Student: The surface this binder covers spans helices, strands and loops of ribosome-binding factor A from Erysipelotrichales. The binder is an 83-residue minibinder.

Target sequence: MVLKKEKMNNIIQRELSTILQTEVKDPSIGFCTITGVDTTADLSISKIYVSFLNKNTKKSMEALERSKGFIRSLLAKRLTIRKCPELHFVLDTSLEYGNKIDNIIEELNEKGES

Starting binder sequence: SERHLVYIFIHALKNFLLIVDDRGKRRRFIDFLRAYKRSGEPEEVAKAYLRENYPALYDAMERNPDTRRMAEMLEEIRRELLN

The predicted pose of the binder on its target:
């Protein structure tokens, strides 16, 4: 169970990062990056933590929410599994790195295995 | 703030490096993250990494530390890494 959820988190982070960088063209979003993904155990909902470079993060978040349906449809096409989770965008106001740095290193090392 | 810019940079570069297949850049970033985590002066570690690996971004941060210029430089890094 934990392994499935963590694998889904990694897939979603990679695929959504690609979508945000290559397919989403709304300038009102500005520069946006995903800082974490937390998917429920039944894989039905994913919290997508995002951070924006703009000062007006409320406006950027609203623009991202307007694009949610488009983003989810693209994600669904990229997933090889049966079900695409509902996406819940959450503004990341944390500047704490704690376990995030260790997780980043682990994800990049797994990528390098290929 | 400078701390916020570094936070965005780390996560943006991580996401770029998950997409591309560049083992050398990935390894250097991992080494940087380990040094960054241990350092009592983490912004100095980040500046050194930028100076060595992304000198154009480093120069922009030192000369014109506004968010628009930073976003443009991050987009250039993205294009460079994805090509």
């Amino acid at each position: 169970m934990v392994l499935k959820k963590e694998k889904m988190n990694n897939i979603i982070q990679r695929e959504l990062s690609t979508i945000l960088q290559t397919e989403v063209k709304d300038p009102s979003i500005g520069f946006c990056t995903i800082t974490g993904v937390d998917t429920t155990a039944d894989l039905s909902i994913s919290k997508i933590y995002v951070s924006f470079l703009n000062k007006n993060t409320k406006k950027s978040m609203e623009a991202l929410e307007r694009s949610k349906g488009f983003i989810r449809s693209l994600l669904a096409k990229r997933l090889t599994i049966r079900k695409c989770p509902e996406l819940h965008f959450v503004l990341d106001t944390s500047l704490e790195y704690g376990n995030k740095i260790d997780n980043i290193i682990e994800e990049l090392n797994e990528k390098g295995e290929s | 703030s400078e701390r916020h810019l570094v936070y965005i940079f780390i996560h943006a570069l991580k996401n770029f490096l998950l997409i591309v297949d560049d083992r050398g850049k990935r390894r250097r970033f991992i080494d940087f993250l380990r040094a960054y985590k241990r350092s009592g002066e983490p912004e100095e570690v980040a500046k050194a990494y930028l100076r060595e690996n992304y000198p154009a971004l480093y120069d922009a941060m030192e000369r014109n530390p506004d968010t628009r210029r930073m976003a443009e430089m991050l987009e250039e890094i993205r294009r460079e890494l994805l090509n």

How do they meet?

Tutor: Binder helix 1 runs across the site, helix 2 lies against the target helix carrying I101 to L108, and helix 5 reaches target F31 and L53. All structures and binding effects here are predictions, so experiments might show something different.

Student: The start is our working design. Is the binder variant N15M+R34L predicted to enhance binding?

Tutor: No, it greatly reduces predicted binding. Binder N15 hydrogen-bonds to target Q13, S17, T33 and the I34 backbone, while binder R34 rests on target I105. Methionine cannot reproduce that polar network, a plausible cause, but the variant has no reliable placement and neither replacement is isolated.

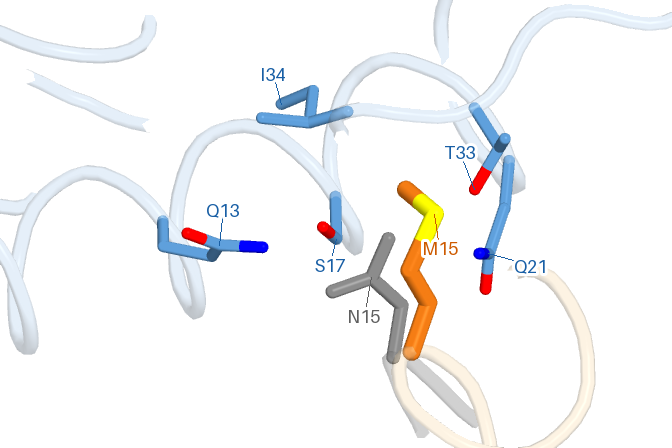
N15M is overlaid on the earlier pose near target Q13, S17 and T33, with the old side chain gray, the new orange and target residues blue. Each close-up shows one of several predicted models, with close polar atoms joined by dashes; some don't hold up in repeat predictions, and the text doesn't count them.

Student: Does L18I+F29M bring about stronger modelled binding than the working design?

Tutor: No, modelled binding weakens. Binder L18 and F29 both sit against target L108, and L18 also meets target E107 and K111. The replacements stay hydrophobic, so shape may matter here, though their contacts are uncertain.

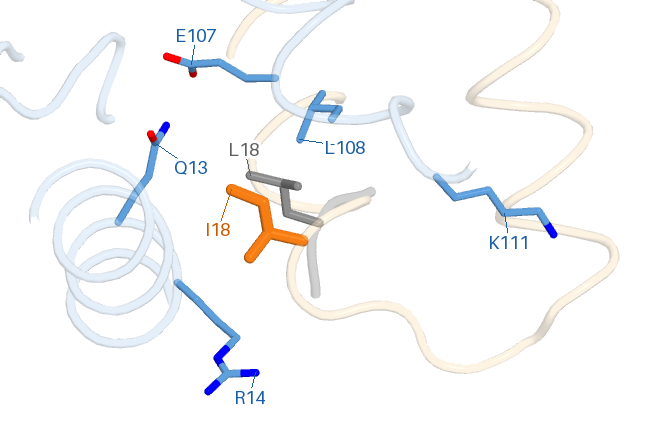
L18I is shown with target E107, L108 and K111.

Student: How would you classify the predicted effect of I30W+T67W on binding?

Tutor: Sharply decreased in the prediction. Binder I30 touches target I105 and L108, and binder T67 touches target L53. Bulky tryptophan could crowd either patch, but no dependable arrangement emerges to show which.

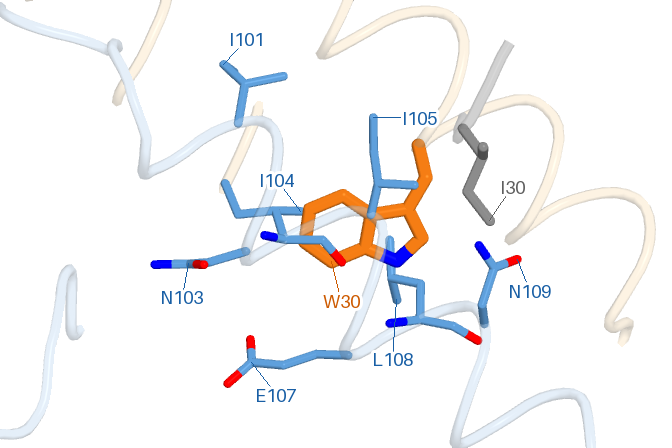
I30W is overlaid on the earlier pose near target I105 and L108.

Student: Is L17K+I19L expected to enhance binding?

Tutor: No, it is expected to reduce binding. Binder L17 only grazes target L108 and K111, while binder I19 lies against target S17 and T18. The added charge or altered branching might disturb the fit, but the new geometry is unresolved.

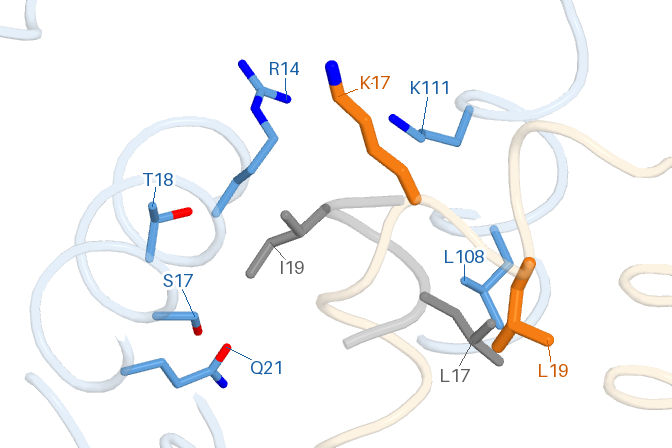
L17K+I19L is overlaid on the earlier pose near target S17, T18, L108 and K111.

Student: Does Y7Q+N15S give stronger computed binding?

Tutor: No, computed binding weakens greatly. Binder Y7 nestles against the target loop from D92 to Y97 and hydrogen-bonds to target D92 and K100. Glutamine lacks its ring, and serine may be too short for the polar network of binder N15. Either loss could explain why the variant has no convincing placement.

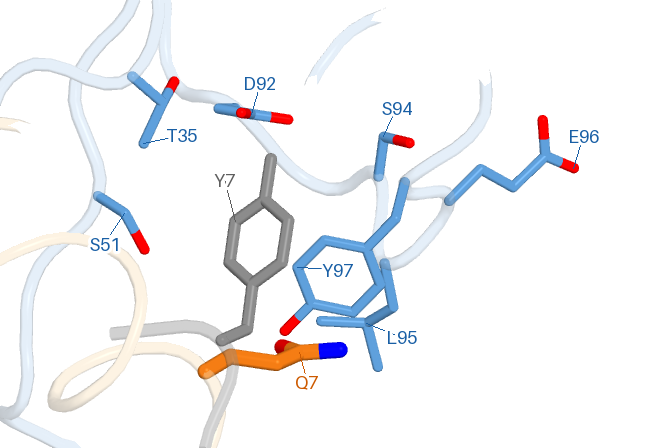
Y7Q is overlaid on the earlier pose near target D92, L95 and Y97.

Student: With F16I+R34G, is predicted binding increased, decreased or unchanged?

Tutor: About unchanged in the prediction, so we keep the start. Binder F16 covers target Q21 and F31, whereas I16 just brushes Q21. Binder G34 hardly reaches target I105. Apparently neither original side chain is essential.

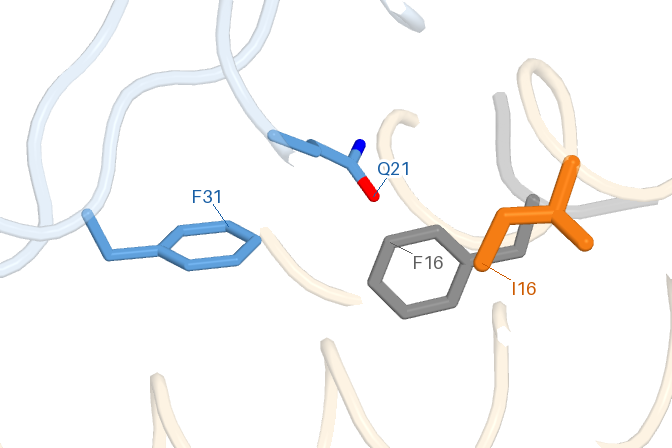
F16I is shown with target Q21 and F31.

Student: Does Y7D+L82P enhance modelled binding?

Tutor: No, it reduces modelled binding, and the pose is uncertain. Aspartate removes the ring of binder Y7 and could repel target D92. Binder L82 only skims target Q21, but proline might disturb the end of its helix.

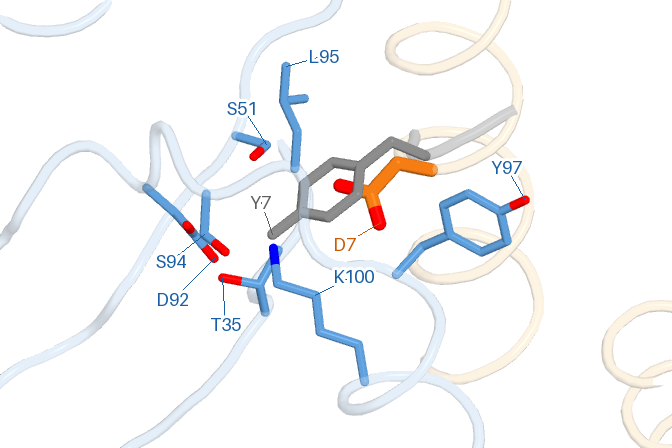
Y7D is shown with target D92, Y97 and K100.

Student: Does T67V+M73Q bring about stronger predicted binding?

Tutor: Yes, much stronger binding is predicted, and this becomes the working design. Binder V67 keeps the contact with target L53 and adds N54. Exchanging a hydroxyl for a methyl plausibly suits the neighbouring leucine. Binder position 73 has no stable target contact before or after, yet could contribute through the fold. The gain comes despite binder Y7 and I19 shedding some contacts.

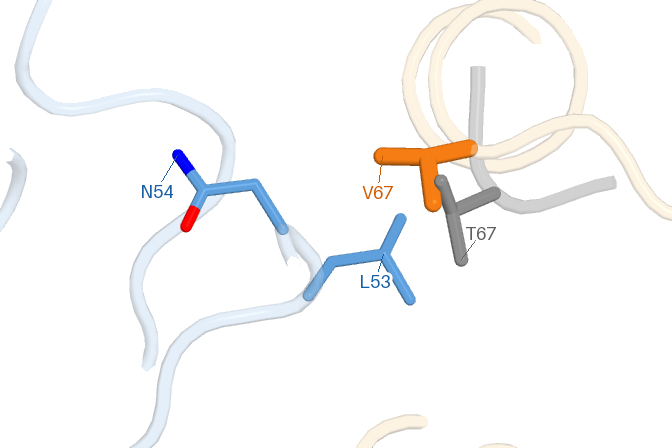
T67V is shown with target L53 and N54.

Student: On that design, how would you classify the computed effect of Y7K+R34L?

Tutor: Computed binding is greatly decreased, with no trustworthy pose. Binder Y7 is hydrogen-bonded to target D92 and K100 beforehand, and binder R34 leans on target I105. Glutamine, aspartate and lysine at position 7 all accompany losses, suggesting a need for tyrosine's ring and hydroxyl, although each comes with another replacement.

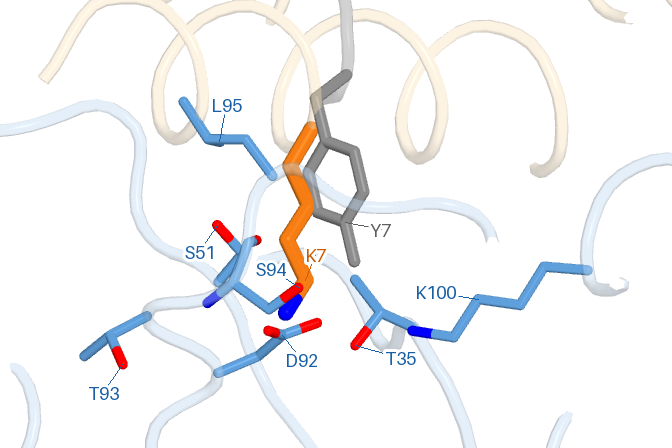
Y7K is overlaid on the earlier pose near target D92, L95 and K100.

Student: Is F16Y+R34W predicted to enhance binding?

Tutor: No, predicted binding falls steeply. Binder F16 faces target Q21 and F31, and binder R34 faces target I105. Shrinking both is tolerated, so added bulk or a poorly accommodated hydroxyl may be the trouble. The variant's own contacts cannot be assigned.

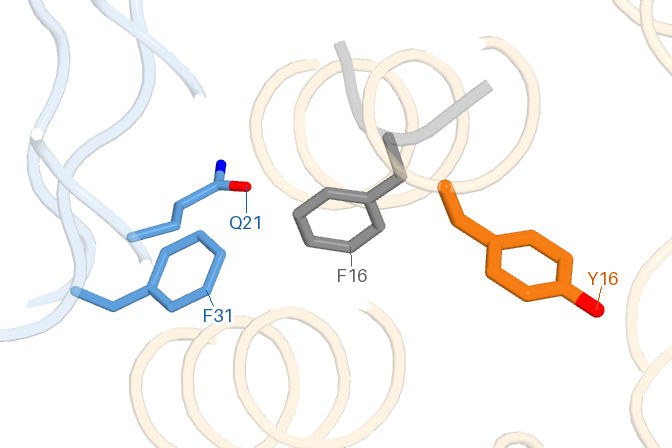
F16Y is overlaid on the earlier pose near target Q21 and F31.

Student: Does I30L+L33M yield stronger modelled binding?

Tutor: No, modelled binding roughly matches the working design, which stays. Binder M33 covers target I101, I104 and I105 just as leucine does. Binder L30 retains target L108 and adds I105. This hydrophobic face seems to accept similar side chains without rewarding them.

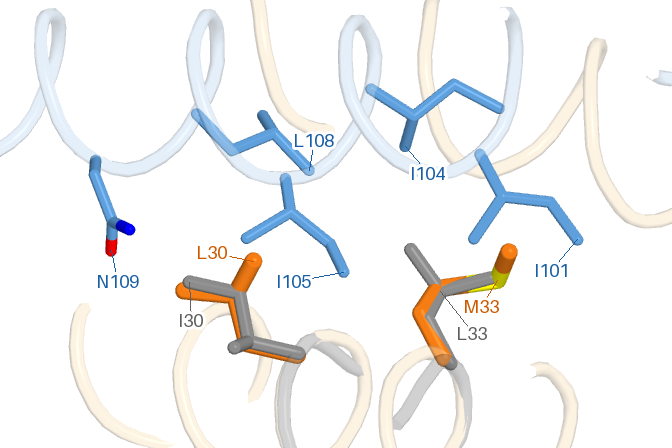
I30L+L33M is shown with target I101, I104, I105 and L108.

Student: With K14R+M70Q, is expected binding increased, decreased or unchanged?

Tutor: Expected binding is increased, and both replacements carry forward. Like lysine, binder R14 hydrogen-bonds to target Q13, touches I104 and forms a salt bridge with E107. It also presses against target Q13 and hydrogen-bonds to the T35 backbone, plausibly because its broad guanidinium group can bridge more partners. Binder position 70 only grazes target L53 either way, but its contribution is not separated.

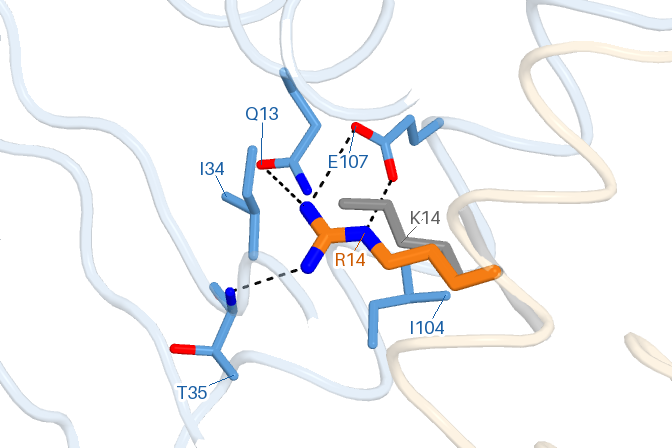
K14R is shown with target Q13, T35, I104 and E107.

Student: Does R14K+E80R enhance computed binding?

Tutor: No, it greatly reduces computed binding. Binder K14 keeps target I104 and E107 but loses Q13 and the T35 backbone, which suggests those hydrogen bonds matter. Binder position 80 makes no lasting target contact in either form, though its charge reversal could act indirectly.

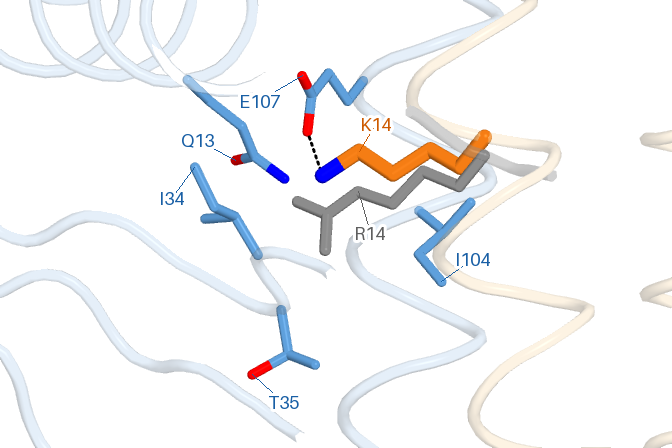
R14K is shown with target Q13, T35, I104 and E107.

Student: Does R14A+D21E bring about stronger predicted binding?

Tutor: No, predicted binding is far weaker. Binder A14 retains only target I104, giving up the hydrogen bonds and salt bridge, and binder E21 loses aspartate's faint contact with target K111. New contacts elsewhere, including a hydrogen bond from binder Y36 to target Y97, apparently cannot compensate.

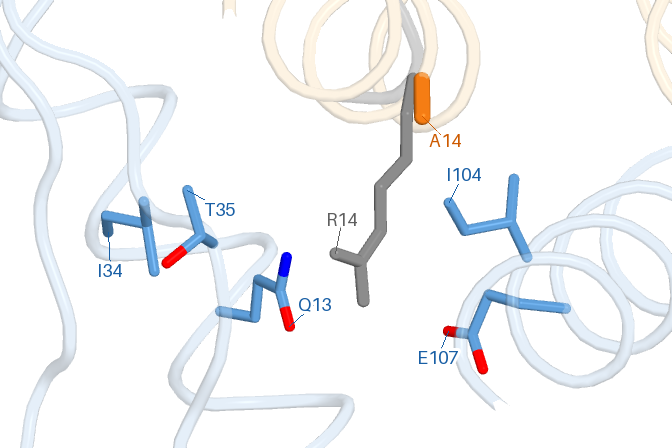
R14A is shown with target Q13, T35, I104 and E107.

Student: How would you classify the modelled effect of I30K+E80R?

Tutor: Modelled binding is essentially unchanged, so neither is kept. Binder K30 retains target L108 and adds contact with I105, a hydrogen bond to N109 and a salt bridge with E113, without net benefit. Binder R80 again stays off the target. That points toward R14K as the cause of the loss with R14K+E80R, unless K30 masks a cost here.

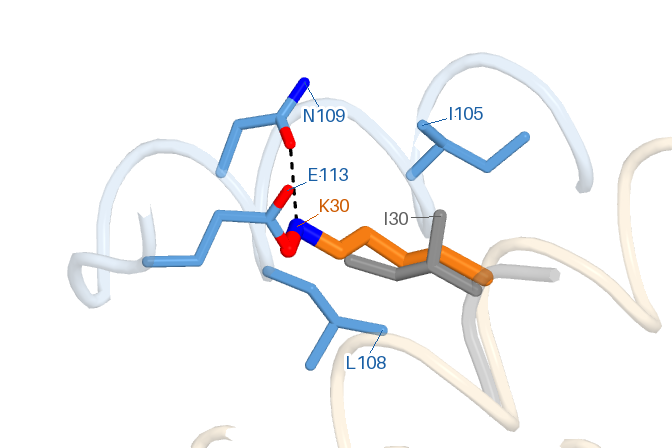
I30K is shown with target I105, L108, N109 and E113.

Student: Is H11N+Q70M expected to enhance binding?

Tutor: No, it is expected to reduce binding. Binder N11 still meets target T35, as histidine does, and binder M70 makes fuller contact with target L53, so local contacts do not explain the drop. Elsewhere, binder I8 loses target S51 and F52, and binder E75 loses target F31, perhaps reflecting a small shift.

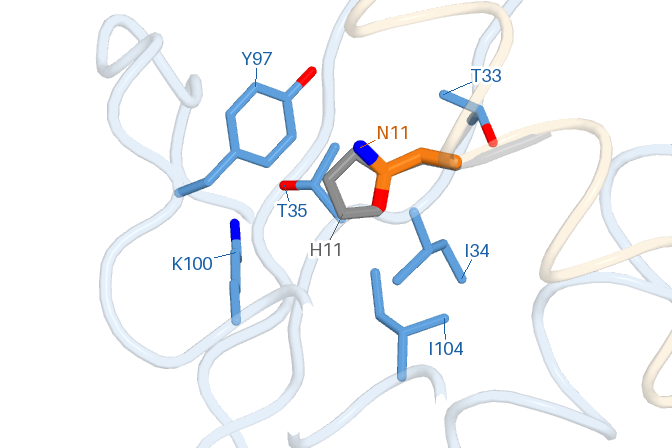
H11N is shown with target T33, T35 and Y97.

Student: Which design comes out best across the rounds?

Tutor: The one carrying K14R+T67V+M70Q+M73Q, which is predicted to bind far better than the start and has a confidently modelled interface.

Final binder sequence: SERHLVYIFIHALRNFLLIVDDRGKRRRFIDFLRAYKRSGEPEEVAKAYLRENYPALYDAMERNPDVRRQAEQLEEIRRELLN

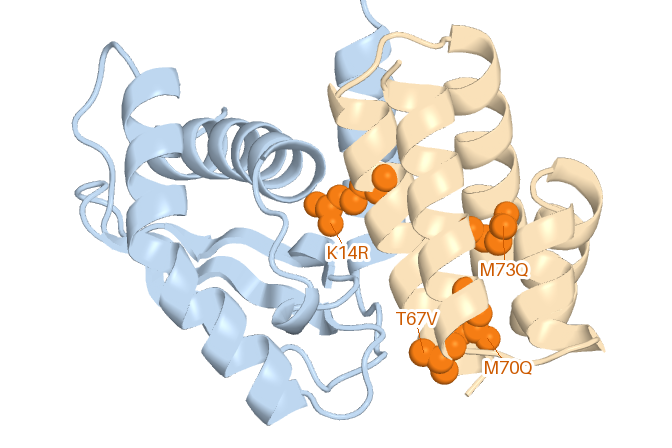
The final complex shows the target in pale blue and the binder in pale orange, with side chains that differ from the start as orange spheres.

Student: What does this target want from a binder?

Tutor: The predictions favor a helix 1 that combines close packing with specific hydrogen bonds. That means tyrosine at binder position 7 for the target loop around D92, arginine at 14 to bridge target Q13, T35 and E107, and asparagine at 15 for target Q13, S17 and T33. Histidine at binder position 11 also seems worth keeping.

Around these, they favor moderately sized hydrophobic side chains: binder V67 on target L53, binder L18 and F29 on target L108, and leucine or methionine at binder position 33 against target I101, I104 and I105. Binder position 30 accepts isoleucine, leucine or lysine.

They disfavor trading the binder's Y7 for a nonaromatic polar residue, shortening its R14, or putting larger aromatics at its positions 16, 30, 34 and 67. Because every round pairs replacements, each preference at a single position remains an inference.